User: A glycine, with no side chain to cover its backbone, sits in a strand of CsgH, a Sphingomonas chaperone of curli-like amyloid fiber formation. I have a nanobody designed against that strand.

Target: MMLPPEPPAVQTPAPDQVAQPVRAIVTRTGNGVHVVLIGESARAIRVDYTLTAGGHGNRATQGGAARLEPGRRATLLDLTQHGGGDWSGVLEVRVDGYPAYRTALHAAG

Starting nanobody: QVQLQESGGGLVQAGGSLRLSCAASGTPIKYNGAGWYRQAPGKERELVASITSGGTIKYADSVKGRFTISRDNAKNTVYLQMNSLKPEDTAVYYCAVKIDINPDRGDYIIYWGQGTQVTVSS

Structure prediction before any mutation:
Amino acid sequence: MMLPPEPPAVQTPAPDQVAQPVRAIVTRTGNGVHVVLIGESARAIRVDYTLTAGGHGNRATQGGAARLEPGRRATLLDLTQHGGGDWSGVLEVRVDGYPAYRTALHAAG
Amino acid sequence: QVQLQESGGGLVQAGGSLRLSCAASGTPIKYNGAGWYRQAPGKERELVASITSGGTIKYADSVKGRFTISRDNAKNTVYLQMNSLKPEDTAVYYCAVKIDINPDRGDYIIYWGQGTQVTVSS
């Protein structure tokens, strides 16, 4: 009897939709950066998220949790940070106990 | 809106003392949690000391008995008194303020200062 070759990865059975159900829309405005986090999922899931973002001297970490329902787009976060000429961000999302995924964010321009 | 400005860092010999200050604007600190974190080169940022809105204080084990966090609500300022400093205390120290946004969902935001360098020489 052969032993299993590896432990099951937390994200292995998930469809592409469950793998990254939270995305960020980052838009440079005249005086800053606007960030919107959107959650969408084909299945009912719970997500925990953090966004650490800002420029030099203007960094913040915003966190929360949400339940995503099938067929319903949710706005999880909608913020504007003033300044931010060197703006960057990291979105971290945890889906129903699976390991978190991270997305690096930049504001064009 | 919320801004934090640290001050009081510098170069000091082992065994010496420094007092860090964090002036906050844009939110009264008496309603919020506040703390000091530090980050040494090549290491992750770690909690040094925190104080809750209710006044509960926590310290990292490595600084207990040597560091004291306090706040002055009238000046909207958080302090870290650092005594008996050791070379391993060398780091950039960051002030942080945590604000609960939507308690029903557990939503929060942490504002970070720019940091102040503390260097402890032998």

How do they meet?

Reply: The glycine is the target's Gly63, with both chains numbered sequentially, not by an antibody scheme. The binder runs alongside it like an extra sheet strand: CDR3 residues Tyr108 and Ile110 and framework residue Trp112 form backbone hydrogen bonds with the target's Gly63, Thr61 and Arg59, respectively. Every structure and outcome here is a model's prediction, not a laboratory measurement. Each candidate is compared with the reference, the best design so far.

User: What does Tyr108Glu + Ile109Leu + Tyr111Asn do in CDR3?

Reply: It underperforms the starting design by a wide margin in silico. Tyr108 lies against the target's Gly63, Ile109 against Ala60 and Gln62, and Tyr111 against Ala60. The candidate has no reliable pose. Trading two rings for small polar groups may strip away useful packing.

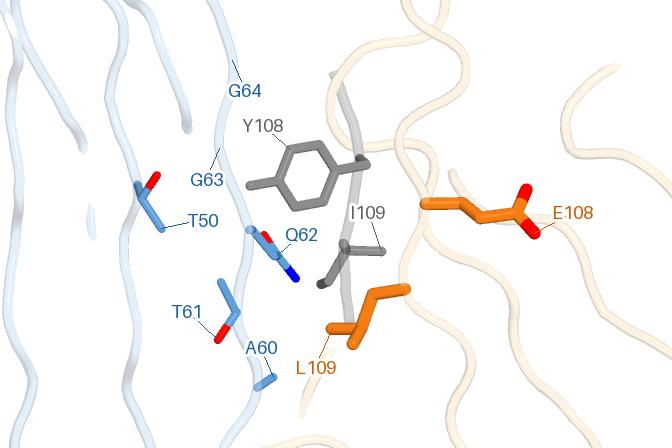
Tyr108Glu + Ile109Leu near Ala60, Gln62 and Gly63, with old side chains gray, new ones orange and target residues blue. Only one of the repeated predictions is pictured each time, with dashes for its possible hydrogen bonds; the text goes by what most predictions agree on, which may be fewer bonds.

User: And Gly106Lys + Asp107Arg, earlier in the loop?

Reply: This pair is predicted to boost binding greatly and becomes the reference. Both old residues only graze the target. Now Arg107 hydrogen-bonds to the target's Gln62 and the Gly63 backbone, while Lys106 rests on Ala65, despite the like charge of Arg46 nearby. As the pose shifts, binder Arg105 pairs backbones with Ala65 and Ile109 leaves Ala60. Longer side chains probably help by reaching the strand, though neither is tested alone.

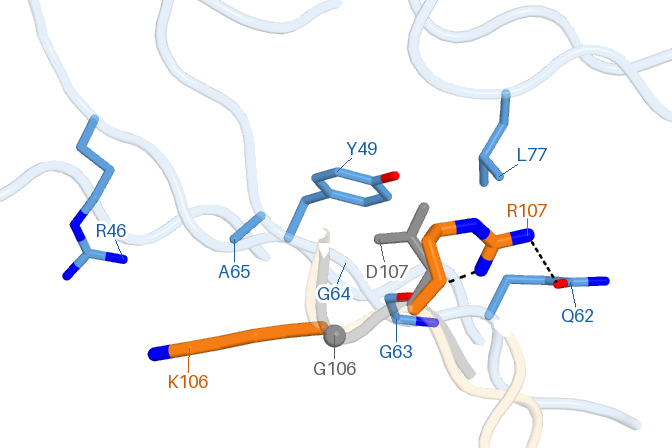
Gly106Lys + Asp107Arg beside the target's Arg46, Gln62, Gly63 and Ala65.

User: How does Lys106Ser + Tyr108Arg + Ile110Asp fare?

Reply: It underperforms badly in silico, with no dependable pose. The side chains that cover the target's Ala65 and Gly63 both change, and aspartate, a poor strand former, lands where the binder pairs with Thr61. Any of these could be responsible.

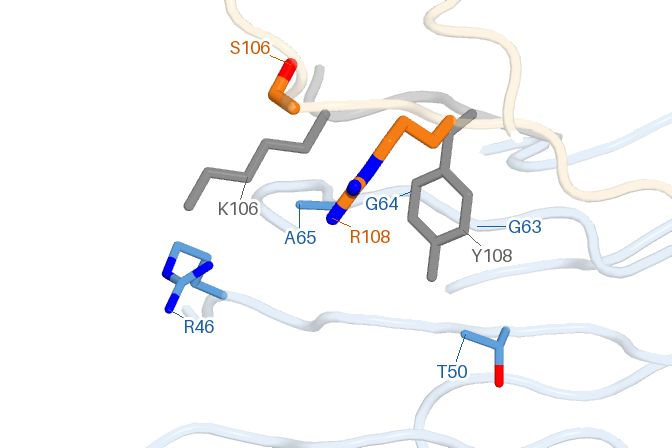
Lys106Ser + Tyr108Arg overlaid on the reference pose, near Gly63 and Ala65.

User: What about Arg107Lys + Tyr108Phe + Ile110Phe?

Reply: Predicted binding diminishes sharply. The phenylalanines keep the backbone bonds to the target's Gly63 and Thr61 and pack against the strand, but the pose shifts. Lys107 bonds to the Leu76 backbone instead of Gln62 and Gly63, suggesting that positive charge cannot substitute for arginine's broad hydrogen-bonding group.

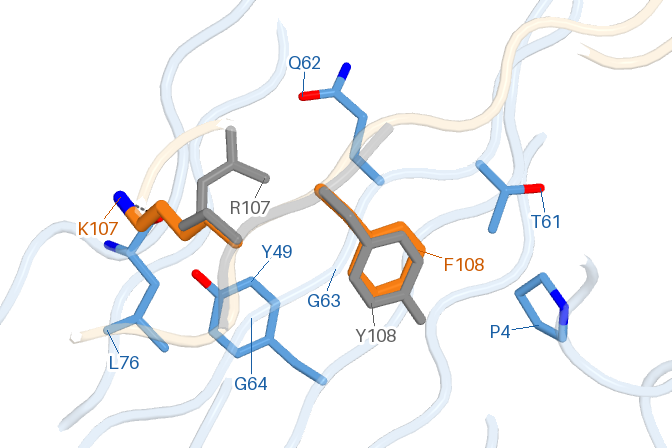
Arg107Lys + Tyr108Phe with the target's Gln62, Gly63 and Leu76.

User: What happens with Arg107Tyr + Ile110Asn?

Reply: The candidate heavily underperforms in silico and cannot be placed with confidence. It gives up the arginine that bonds to the target's Gln62 and Gly63, and asparagine may hold the strand opposite Thr61 less well than isoleucine.

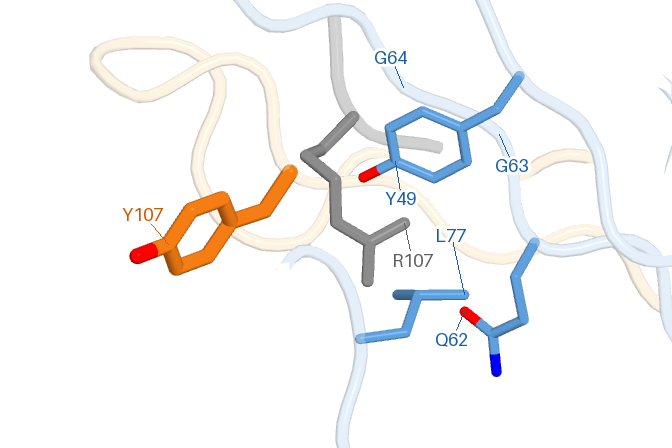
Arg107Tyr overlaid on the reference pose, beside Tyr49, Gln62 and Gly63.

User: Suppose the loop becomes more hydrophobic, with Lys106Leu + Arg107Ile + Ile110Leu?

Reply: That is predicted to diminish binding severely, and no convincing pose emerges. Isoleucine's side chain cannot donate Arg107's hydrogen bonds, and the shallow target surface around Gly63 probably offers little burial in return.

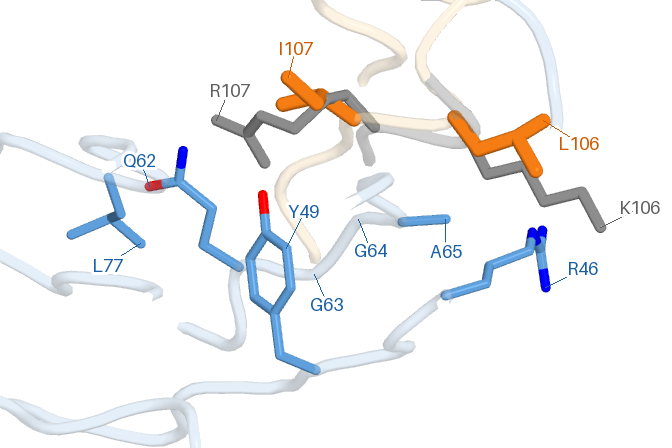
Lys106Leu + Arg107Ile near the target's Gln62, Gly63 and Ala65.

User: Where does Arg105Thr + Ile109Val land?

Reply: It outperforms the reference in silico and takes its place. Thr105 keeps the backbone pairing with the target's Ala65, Val109 still packs against Gln62, and binder Tyr111 loses its packing on Ala60. These contacts do not explain the gain, though threonine and valine both branch at the beta carbon, which tends to favor strands.

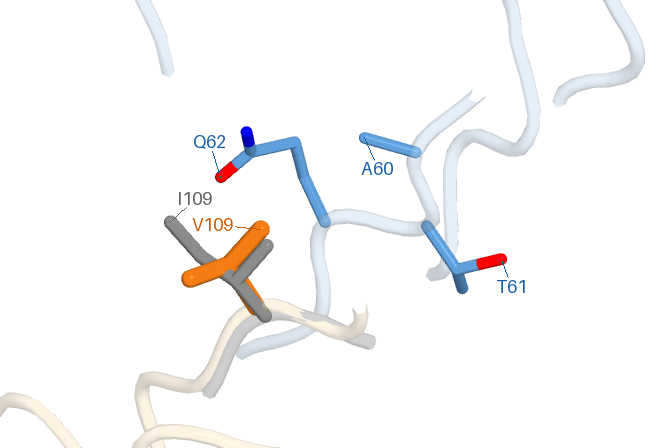
Ile109Val beside the target's Ala60, Thr61 and Gln62.

User: From there, what does Lys106Leu + Arg107Asn do?

Reply: A large drop in binding is predicted. In the current reference, Lys106 forms a salt bridge with the target's Asp48. Leucine keeps the contact with Ala65 but cannot make that bridge. Asn107, apparently too short for arginine's bonds, only brushes Tyr49, Gly63 and Gly64.

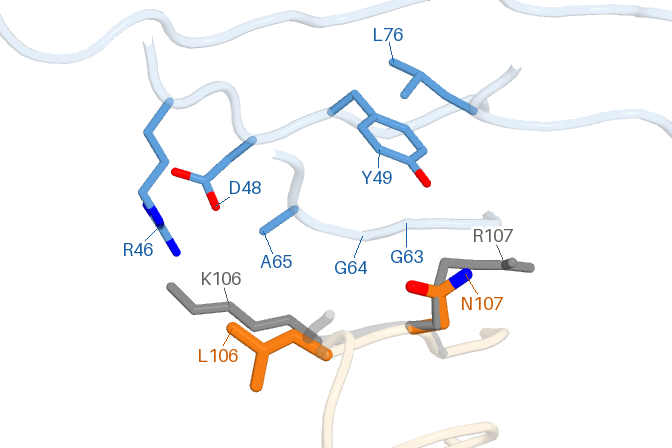
Lys106Leu + Arg107Asn with the target's Asp48, Tyr49, Gly63 and Ala65.

User: And Thr105Ser + Tyr108Asn + Ile110Leu?

Reply: It underperforms by a long way in silico, without a trustworthy pose. These positions pair with the backbone of the target's Ala65, Gly63 and Thr61, and Ile110 now also packs against Thr61. Each replacement is a weaker strand former, which may loosen the pairing.

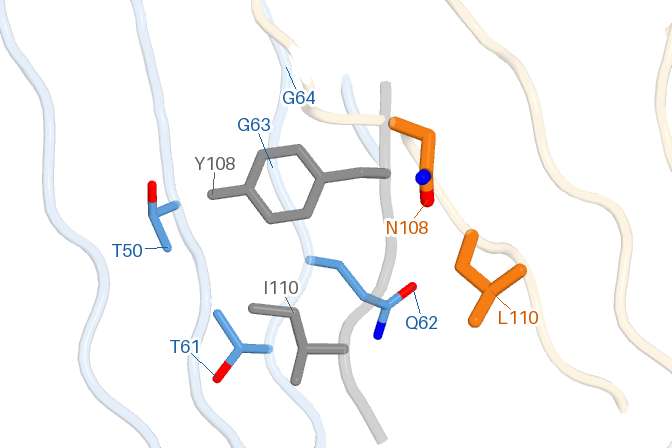
Thr61 and Gly63 of the target beside Tyr108Asn + Ile110Leu.

User: How about Arg107Gln + Tyr108Phe?

Reply: The pair is predicted to diminish binding. In a shifted pose, Phe108 preserves tyrosine's backbone bond and packing at the target's Gly63, whereas Gln107 loses both of arginine's hydrogen bonds and merely skims the surface. That makes position 107 the likelier cause.

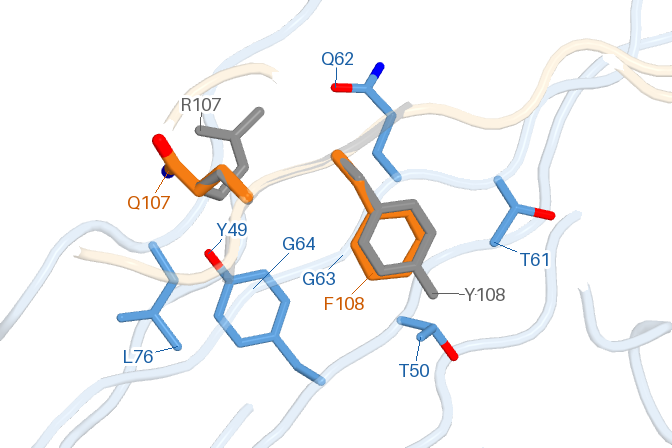
Arg107Gln + Tyr108Phe near the target's Tyr49, Gln62 and Gly63.

User: What comes of Lys106Ile + Ile110Leu?

Reply: In silico it underperforms substantially, and its placement is uncertain. Arg107 remains, so arginine is evidently not enough. Losing Lys106's bridge to the target's Asp48, losing the beta branch opposite Thr61, or both could account for it.

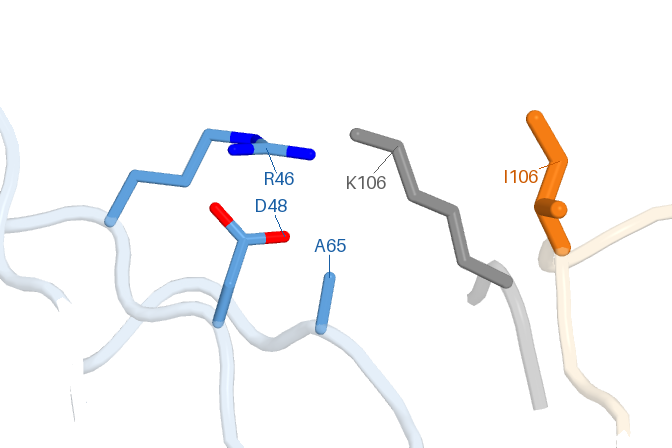
Lys106Ile overlaid on the reference pose, near Arg46, Asp48 and Ala65.

User: What is the prediction for Arg107Trp + Tyr108Gln?

Reply: Binding is expected to diminish markedly, with no well-defined pose. Both side chains that engage the target's Gly63 change at once: a rigid ring replaces the flexible hydrogen-bond donor, and a polar chain replaces the flat ring.

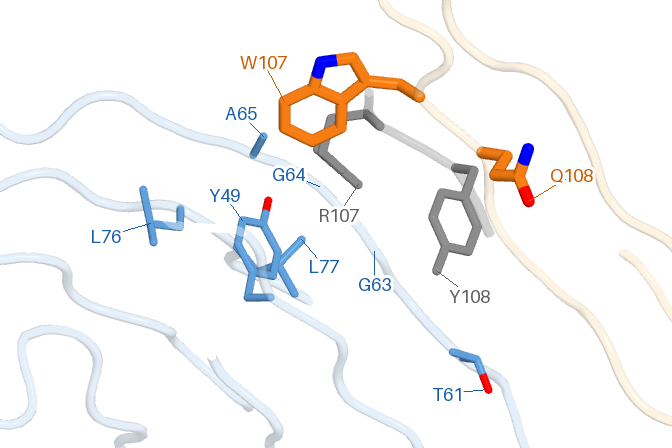
Arg107Trp + Tyr108Gln overlaid on the reference pose, by Tyr49, Gly63 and Gly64.

User: And for Thr105Ile + Lys106Arg + Tyr108His?

Reply: It performs about level in silico, so the reference stays. Ile105 keeps the backbone pairing with the target's Ala65. Arg106 retains the Asp48 salt bridge, though not the Ala65 packing, and His108 bonds to and covers Gly63 as tyrosine does. Each replacement conserves a feature, whether beta branch, positive charge or flat ring, which may explain the tolerance.

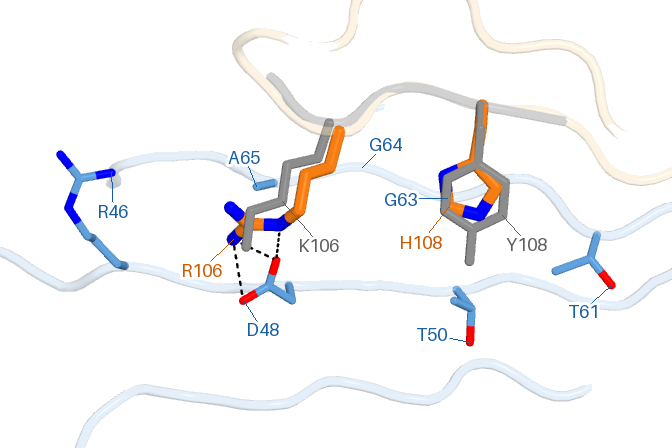
Lys106Arg + Tyr108His with the target's Asp48, Gly63 and Ala65.

User: What about Thr105Trp + Tyr108Ile + Tyr111Asp?

Reply: This candidate greatly underperforms in silico and yields no credible pose. Tyr111 only lightly contacts the target's Arg59 and Ala60 in the reference, so suspicion falls on the lost ring over Gly63 or the added bulk opposite Ala65. Aspartate could still disturb the binder's strand.

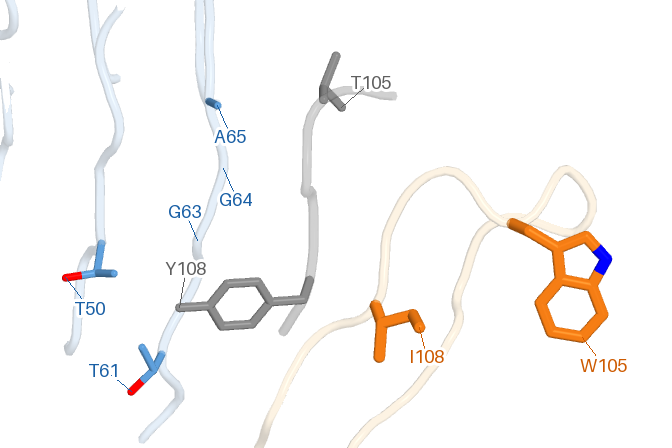
Thr105Trp + Tyr108Ile overlaid on the reference pose, near Gly63 and Ala65.

User: What does Gly33Thr + Ala34Ser + Asn102Asp do, with two replacements in CDR1 and one in CDR3?

Reply: It is predicted to boost binding and is carried forward as the reference. None of these positions touches the target consistently, before or after, although binder Tyr111 regains its packing on the target's Ala60. An indirect effect on loop shape is possible, but the contacts do not establish one.

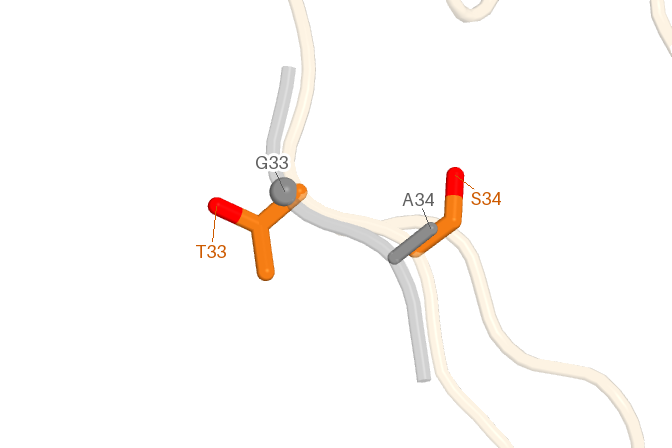
Gly33Thr + Ala34Ser, with no target residue close enough to draw.

User: How does Thr105Leu + Val109His compare?

Reply: It underperforms drastically in silico and adopts a different pose. Leu105 loses the backbone pairing with the target's Ala65 and just grazes Arg46. His109 bonds to the Gly63 backbone instead of packing on Gln62. Removing two beta-branched residues may unsettle the strand alignment.

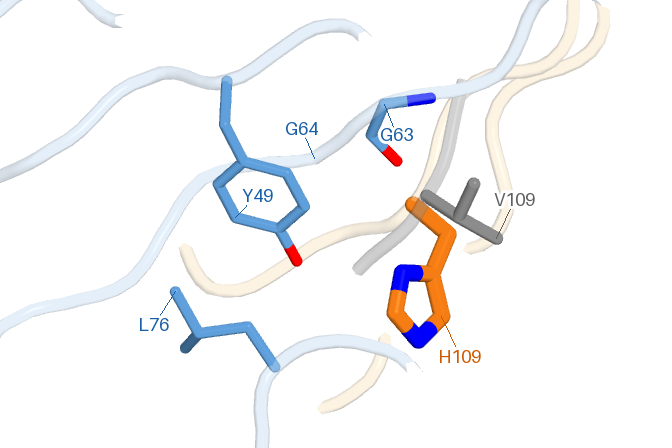
Val109His with the old binder overlaid on the new pose, near Tyr49, Gly63 and Leu76.

User: And Tyr108Trp + Ile110Phe + Tyr111Thr?

Reply: These are predicted to diminish binding steeply, leaving the pose unresolved. Larger rings may crowd the backbone pairing at the target's Gly63 and Thr61, while threonine removes the ring that lies on Ala60. Their effects cannot be separated.

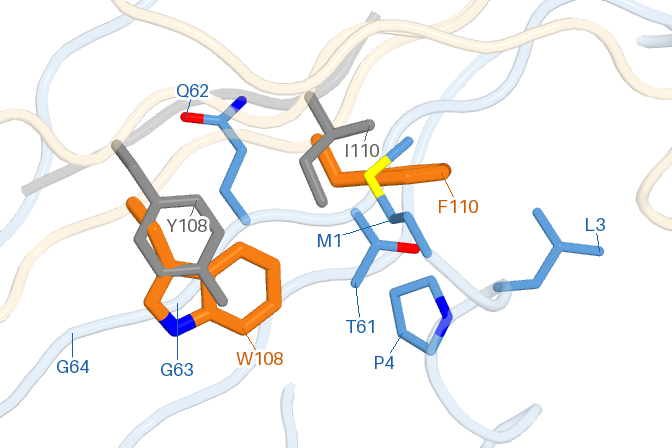
Tyr108Trp + Ile110Phe beside the target's Thr61, Gln62 and Gly63.

User: What happens with Lys106Gly + Arg107Gln?

Reply: It underperforms by a large margin in silico. Glycine gives up lysine's packing on the target's Ala65. Gln107 finds a hydrogen bond to Tyr49, but that apparently does not make up for this loss and for arginine's bonds to Gln62 and Gly63.

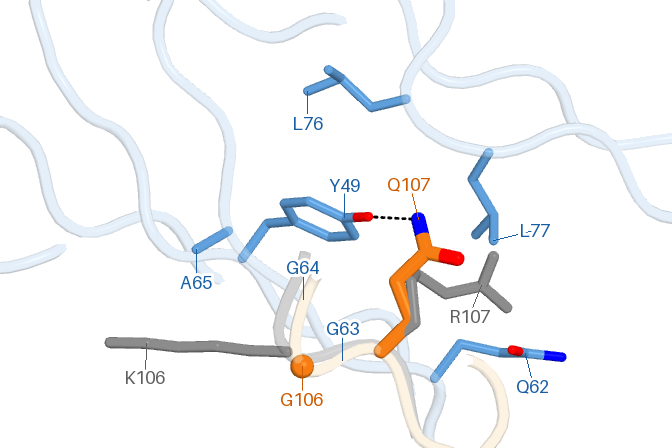
Lys106Gly + Arg107Gln near the target's Tyr49, Gln62, Gly63 and Ala65.

User: What about Arg107Tyr + Ile110Lys?

Reply: Predicted binding diminishes considerably. Tyr107 keeps a hydrogen bond to the target's Gln62 and packs against Leu77, and Lys110 still pairs with Thr61. However, the pose shifts and position 107 loses its bond to the Gly63 backbone, so reaching Gln62 seems insufficient, at least with lysine at 110.

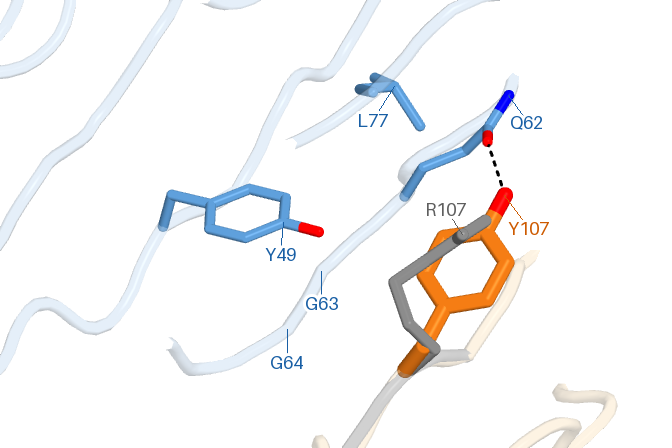
Arg107Tyr with the target's Gln62, Gly63 and Leu77.

User: Which design comes out best overall?

Reply: The one carrying Gly33Thr + Ala34Ser + Asn102Asp + Arg105Thr + Gly106Lys + Asp107Arg + Ile109Val. It far outperforms the start in silico, with a confidently modelled interface.

Final nanobody: QVQLQESGGGLVQAGGSLRLSCAASGTPIKYNTSGWYRQAPGKERELVASITSGGTIKYADSVKGRFTISRDNAKNTVYLQMNSLKPEDTAVYYCAVKIDIDPDTKRYVIYWGQGTQVTVSS

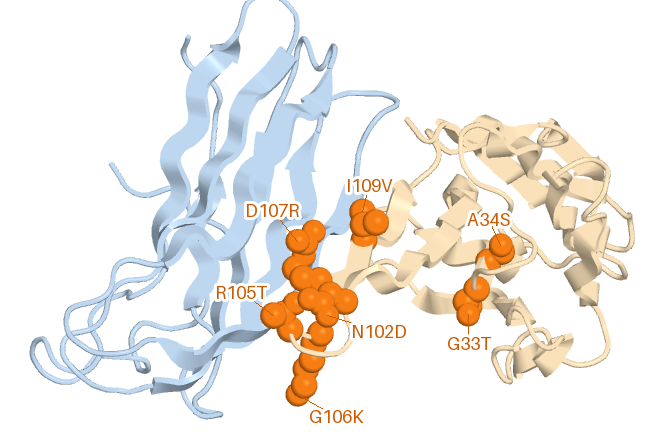
The final complex, with the target pale blue, the binder pale orange and side chains that differ from the start as orange spheres.

User: So what does this target want from a binder?

Reply: The predictions favor a partner strand, with binder positions 105, 108, 110 and 112 pairing with the backbone of the target's Ala65, Gly63, Thr61 and Arg59. Most replacements come in groups, so individual preferences are inferences.

The clearest is arginine at 107, bonding to the target's Gln62 and Gly63. Position 106 suits a long, positive side chain near Ala65 and Asp48, although the salt bridge is absent from the final model. Position 108 suits a flat ring over Gly63, such as tyrosine or histidine. Beta-branched residues fit 105, 109 and 110, and every candidate that replaces Ile110 underperforms.

Farther along, the final model has binder Tyr111 on Ala60, Trp112 against Arg59 and Ala60 with a hydrogen bond to Thr61, and Gln114 on Gly57, though the last two binder positions are never varied. The predictions weigh against exchanging the positive pair at 106 and 107 for short or hydrophobic side chains, removing the ring at 108, or putting poor strand formers into the paired segment.